Engineer: The target is elongation factor Ts from Candidatus Desantisbacteria, possibly just one domain of it. Its sequence is: MNEGDAIKELRKSTGAPILDCRKVLKECGGDTEKARVILKEKGFAKAQRLESRSANQGTVASYIHHDGKAGALVEINCETDFVAKNEIFKALAKEITMQIVACSPLCVARENVSPDAVAKIPENEREDFYKTSCLLEQPSIRDGAVTIRDLIKEAMSKLGENIVVKRFIRYKVGE

The starting binder is an antibody Fv, with heavy (HC) and light (LC) chains each numbered sequentially: VH: EVQLVESGGGLVQPKGSLKLSCAASGFTFSDYSMNWVRQAPGKGLEWVARIHIKSSDYVTYYADSVKDRFTISRDDSQSMLYLQMNNLKTEDTAMYYCVRTRIKYWGQGTSVTVSS VL: DIQMTQSPASLSASVGETVTITCRASGNIFDGLAWFQQKQGKSPQLLVYNADFLADGVPSRFSGSGSGTQYSLKINSLQPEDFGSYYCQHLFKDPWTFGGGTKLEIK

Here is the predicted structure of the unmutated complex.
Amino acid sequence: MNEGDAIKELRKSTGAPILDCRKVLKECGGDTEKARVILKEKGFAKAQRLESRSANQGTVASYIHHDGKAGALVEINCETDFVAKNEIFKALAKEITMQIVACSPLCVARENVSPDAVAKIPENEREDFYKTSCLLEQPSIRDGAVTIRDLIKEAMSKLGENIVVKRFIRYKVGE
Amino acid sequence: EVQLVESGGGLVQPKGSLKLSCAASGFTFSDYSMNWVRQAPGKGLEWVARIHIKSSDYVTYYADSVKDRFTISRDDSQSMLYLQMNNLKTEDTAMYYCVRTRIKYWGQGTSVTVSS
Amino acid sequence: DIQMTQSPASLSASVGETVTITCRASGNIFDGLAWFQQKQGKSPQLLVYNADFLADGVPSRFSGSGSGTQYSLKINSLQPEDFGSYYCQHLFKDPWTFGGGTKLEIK
């Protein structure tokens, strides 16, 4: 595989900038698989750094179940209107909305749970409580091996902007 | 480019055993749950087994038709997925596909024929 | 387990026609539905995911729709390369299950 084809493949599979793909491929002596691992690790580290940045753009996503008995509204933020219109961002927004309707999280993050509420939960049951009640901690309904936080970080790595679930509301008839 | 290459298929007698392998490249294998899906000749697709990633304790799931006879496993250091098939039956005759989660990528398949 | 009922099992159509294939889930799958095309002797190829998102490189004459338990794949203006088998699959929770398939044949 020539260098140009290898760089193209790395960019397609990792989403990394062409210059990073070229640099890392050269550092790996042309080993595309080693380069891919390094570029994915760089993408994950990038997402962690992005988490501190302000995100005031985004979309409001909604879903009303076809029987009219349940629904949700979700505000999902990013940094620019350009990313808000991107298909990756839109697909993520739909995924999160469906997660909320299907799995009834109480809040977005474990930090949103009051200390008094946590104190009422036996210590050995607190992690299970967070994994069911906090959106970011929930296993995805599409792939139970990953959390909603993991999906957000993956999208952040690809889009290069902070992404935050600001808030949501869920209704179900009879609650 | 994502590639999934299955191997280890062949002709085997009933009650015999066979181990299928799938070599993965073009993506970070350890980040994805992996599956086996099979297709009997002239029939539709049947999911066989799934194995999660390390952070989910490598939890496994099996179709009822293969439970207790098949074992799915993975080696993340070698980017390999495996299917150990024991006590094979003629009904297990199929093309076996390696499939990554989010279902975008399928291998080309390896053929298993169980016949006396 | 969620069962997928796909119809019709076979369908004959001419080039240029529009066809619709349907899948019904035995429970709500929250748009976790994929459509695959399988040509004879080949592995399945993804067409649609999350009910209505087209996979990369799929022509716009394909479209997915539906929600809850009822989903459809529509193929406008059939081309010769569209003949083959089609499968739906739910991705809501384990185990994955597939529809029984639809064989699309030239009339």

Where is the site?

Analyst: It spans the target's loop from Ile141 to Val146, the helix carrying Lys94 and Met98, and residues such as His65 and Glu154. All structures and binding outcomes here are computed rather than measured.

Engineer: Does HC T101S weaken or strengthen binding to the target?

Analyst: Weakens, in the prediction. Thr101 in CDR-H3 hydrogen-bonds to the target's Asp143, and the mutant has no reliable pose. Serine keeps the hydroxyl, so threonine's methyl may help orient it. The starting design remains the current lead.

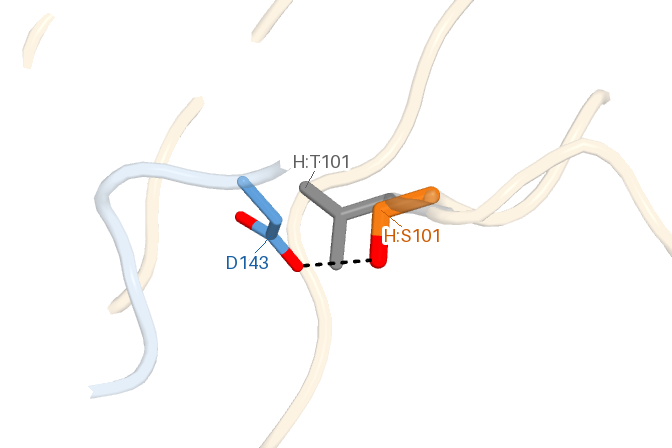
HC T101S beside target Asp143, with the old side chain gray, the new one orange and target residues blue. These views use one predicted model apiece and draw its polar contacts as dashes; the discussion ignores those that don't recur across predictions.

Engineer: Would LC N28S help or hurt the interaction?

Analyst: It's predicted to help. Asn28 in CDR-L1 rests against the target's His65 and hydrogen-bonds to it, while the smaller serine bonds to both His65 and His66. The HC also gains contacts with target Lys12 and Thr14, so the benefit may not be entirely local. This mutant becomes the current lead.

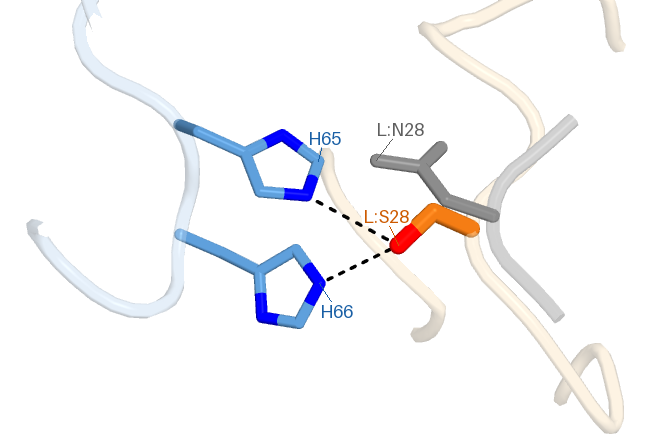
LC N28S with target His65 and His66.

Engineer: Should I expect LC L91D with LC K93N to leave binding intact, or change it?

Analyst: Expect a change for the better. In CDR-L3, position 91 only grazes the target's Ile141 and Arg142, before and after, and Asn93 brushes Ile141 where lysine had no lasting contact. Adding an acid and removing a positive charge plausibly suits Arg142, but neither mutation can be credited alone. Both carry forward.

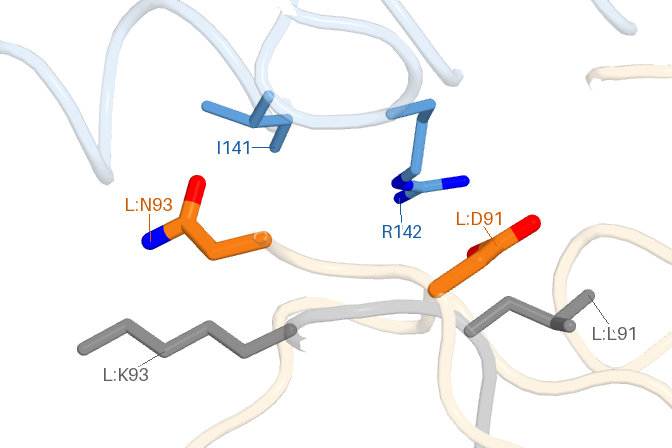
LC L91D and K93N with target Ile141 and Arg142.

Engineer: With LC D31F, is binding tightened or loosened?

Analyst: Greatly loosened, by the look of the model. Asp31 in CDR-L1 lies against the target's Lys94 and Met98 and forms a salt bridge with that lysine. Phenylalanine removes the charge and adds bulk, which probably explains why no dependable pose emerges. Asp31 stays.

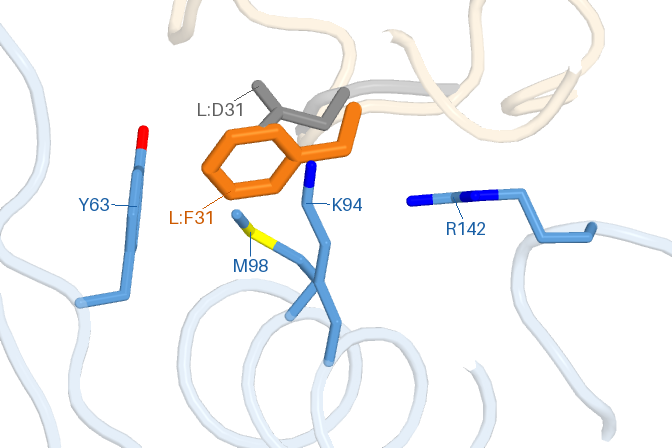
LC D31F laid onto the earlier pose, with target Tyr63, Lys94, Met98 and Arg142.

Engineer: Does LC F92V weaken or strengthen binding?

Analyst: Strengthens, as computed. Phe92 in CDR-L3 leans on the target's Ile141, which valine hardly reaches. LC Phe30 loses contacts with target Val101 and Arg142, while the HC gains some with Lys12, Ser13 and Thr14. Perhaps the smaller side chain lets the antibody settle differently. Val92 joins the current lead.

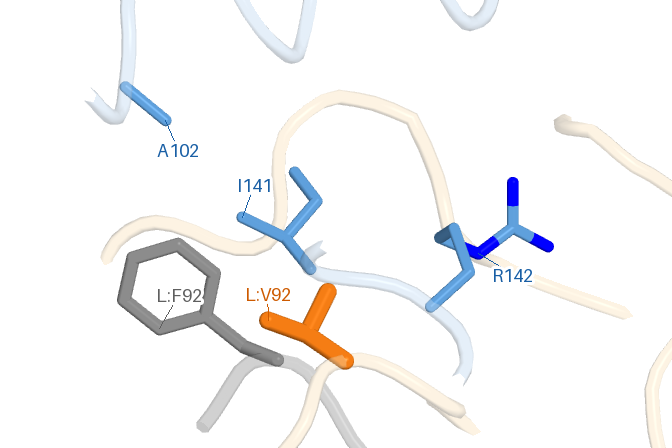
LC F92V with target Ala102, Ile141 and Arg142.

Engineer: Would HC D31S help or hurt?

Analyst: Neither, really, in the prediction. This CDR-H1 aspartate forms a salt bridge with the target's Lys40, whereas serine only skims Val146. The bridge seems dispensable, perhaps because water competes for those charges. The current lead is unchanged.

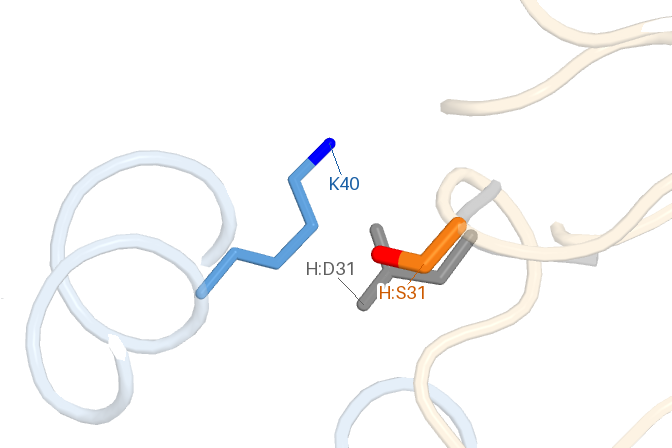
HC D31S with target Lys40.

Engineer: Should I expect LC D91K to leave binding intact, or change it?

Analyst: Expect a large change for the worse. In the current lead, Asp91 now forms a salt bridge with the target's Arg142. Lysine would put one positive charge against another, a likely reason the mutant has no trustworthy pose. Asp91 is kept.

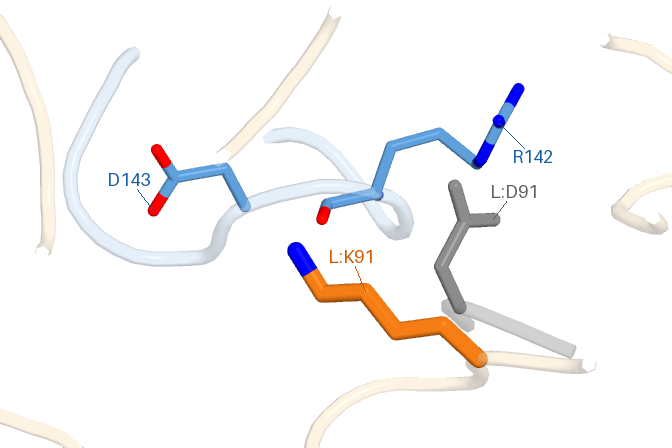
LC D91K laid onto the earlier pose, with target Arg142 and Asp143.

Engineer: With HC I53V, is binding tightened or loosened?

Analyst: Seemingly neither, in the model. Both branched, nonpolar side chains sit against the target's Ala145 from CDR-H2, so isoleucine's extra carbon appears to add little. The current lead keeps Ile53.

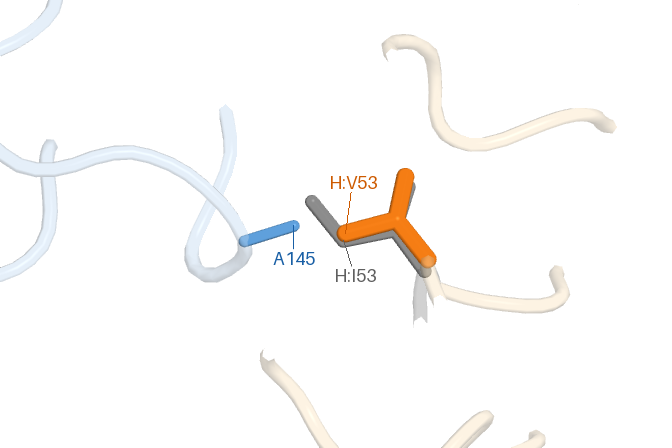
HC I53V with target Ala145, the old binder laid onto the new pose.

Engineer: Does HC S33R weaken or strengthen binding?

Analyst: It weakens predicted binding sharply. Ser33 in CDR-H1 hydrogen-bonds to the target's Asp143. Arginine could pair with an aspartate in principle, but the mutant finds no convincing pose, suggesting there is too little room for it. Ser33 stays.

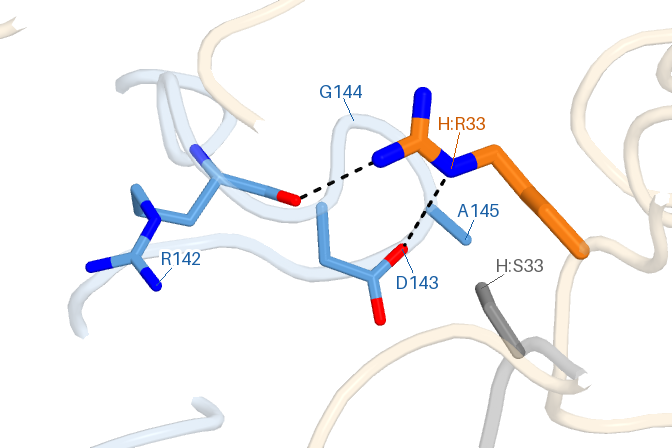
HC S33R with target Arg142, Asp143, Gly144 and Ala145.

Engineer: Would LC F30I help or hurt?

Analyst: It's predicted to hurt badly. Phe30 in CDR-L1 nestles among the target's His65, Met98, Ala102 and Ile141. Isoleucine keeps only Ile141 and picks up Tyr63, and several HC contacts disappear. It is still hydrophobic, but apparently can't fill this patch as the broad, flat ring does. Phe30 is retained.

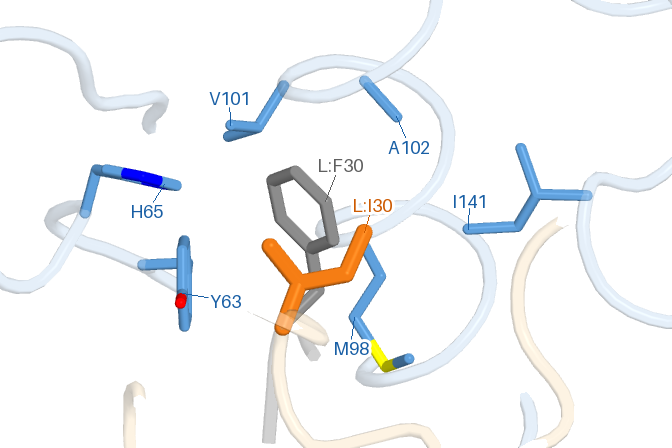
LC F30I with target Tyr63, His65, Met98, Val101, Ala102 and Ile141.

Engineer: Should I expect LC D31N with LC A51P to leave binding intact, or change it?

Analyst: Expect a change, much for the worse. The pose shifts, and Asn31 holds neither the salt bridge to the target's Lys94 nor the contact with Met98. In CDR-L2, Ala51 just touched Lys94, while proline makes no stable contact. Losing the charge fits the D31F result, but proline may also distort its loop, so the effects can't be separated. Neither is kept.

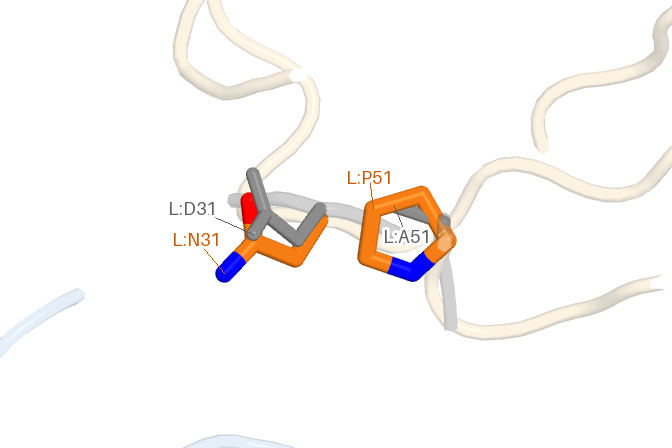
LC D31N and A51P, the old binder laid onto the new pose, with no target residue close enough to draw.

Engineer: With LC S28D, is binding tightened or loosened?

Analyst: Neither, by the look of the prediction. In the current lead, Ser28 hydrogen-bonds only to the target's His65. Aspartate keeps that bond and also rests against the histidine, so either small polar residue seems adequate. Ser28 stays.

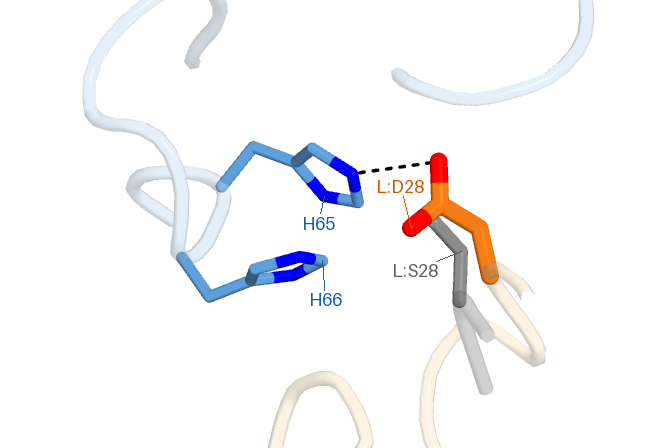
LC S28D with target His65 and His66.

Engineer: Does HC S30I weaken or strengthen binding?

Analyst: Neither; predicted binding is about steady. Ser30 in CDR-H1 has no persistent target contact, and isoleucine merely grazes Val37. Nearby HC contacts with target Lys12, Ser13 and Thr14 vanish, which suggests they contribute little. The current lead stands.

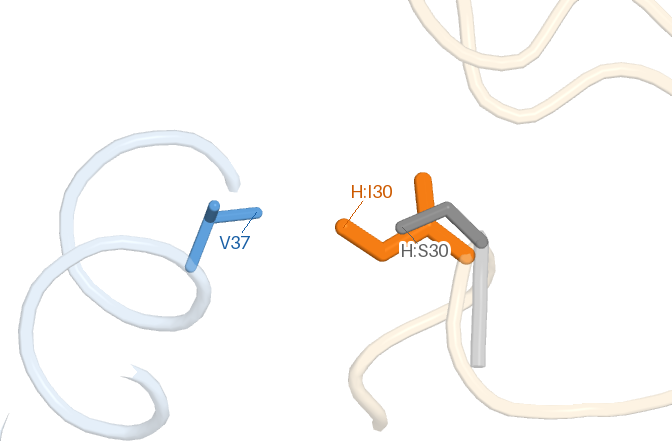
HC S30I with target Val37, the old binder laid onto the new pose.

Engineer: Would LC P95L help or hurt?

Analyst: Help, according to the model. Neither residue at this CDR-L3 position makes lasting contact with the target. Neighboring LC Asp94 gains a hydrogen bond to the backbone of target Gly144, though it also comes near the like-charged Asp143. Removing proline may let the loop rearrange, but the contacts don't clearly explain the gain. This mutant becomes the current lead.

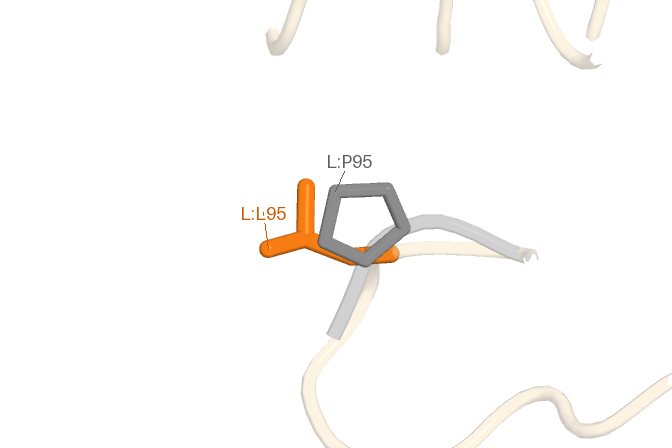
LC P95L, with no target residue close enough to draw.

Engineer: Should I expect HC S33Y to leave binding intact, or change it?

Analyst: Expect it to be far worse. Tyrosine gives up serine's bond to the target's Asp143, instead bonding to the Gly144 backbone and lying against Gly144 and Ala145. The pose shifts, costing HC Arg50 its salt bridge with Asp143 and HC Tyr32 its hydrogen bond to Glu154. As with arginine, bulk is the likely problem. Ser33 stays.

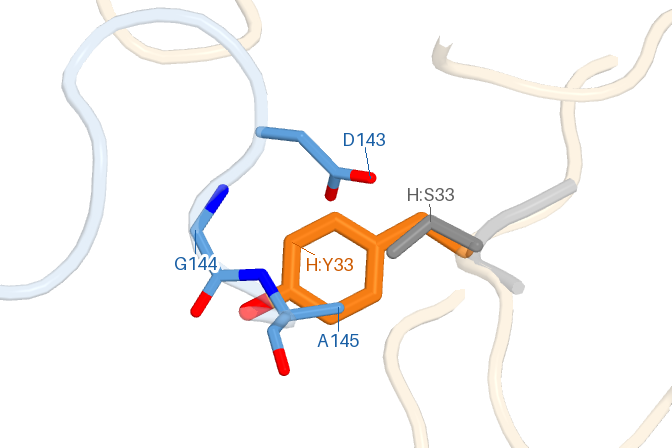
HC S33Y with target Asp143, Gly144 and Ala145, the old binder laid onto the new pose.

Engineer: Which design comes out best overall?

Analyst: The one with LC N28S, L91D, F92V, K93N and P95L and an unchanged HC. It has a confidently modelled interface and is predicted to bind far better than the starting design. Its sequence is: VH: EVQLVESGGGLVQPKGSLKLSCAASGFTFSDYSMNWVRQAPGKGLEWVARIHIKSSDYVTYYADSVKDRFTISRDDSQSMLYLQMNNLKTEDTAMYYCVRTRIKYWGQGTSVTVSS VL: DIQMTQSPASLSASVGETVTITCRASGSIFDGLAWFQQKQGKSPQLLVYNADFLADGVPSRFSGSGSGTQYSLKINSLQPEDFGSYYCQHDVNDLWTFGGGTKLEIK

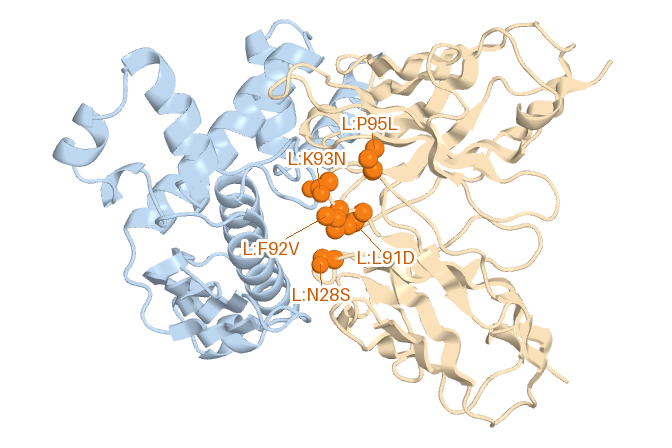
The whole final complex, with the target pale blue, the binder pale orange and side chains that differ from the start as orange spheres.

Engineer: So what does this target want from a binder?

Analyst: On the LC, the predictions favor an aromatic ring at 30 for the patch around the target's Met98 and Ile141, an acid at 31 for Lys94 and an acid at 91 for Arg142. They also favor serine or aspartate at 28 beside His65, valine over phenylalanine at 92 and leucine over proline at 95.

On the HC, they favor compact hydroxyl side chains, Ser33 and Thr101, around the target's Asp143. HC Arg50 pairs with that aspartate too, and HC Arg102 with Glu154, though no mutant probes either. HC positions 30, 31 and 53 tolerate the substitutions tried.

The predictions argue against bulk at HC 33, a positive charge at LC 91 and losing the acid at LC 31. Even a swap within a chemical class, such as HC T101S or LC F30I, is expected to cost binding where shape appears to matter.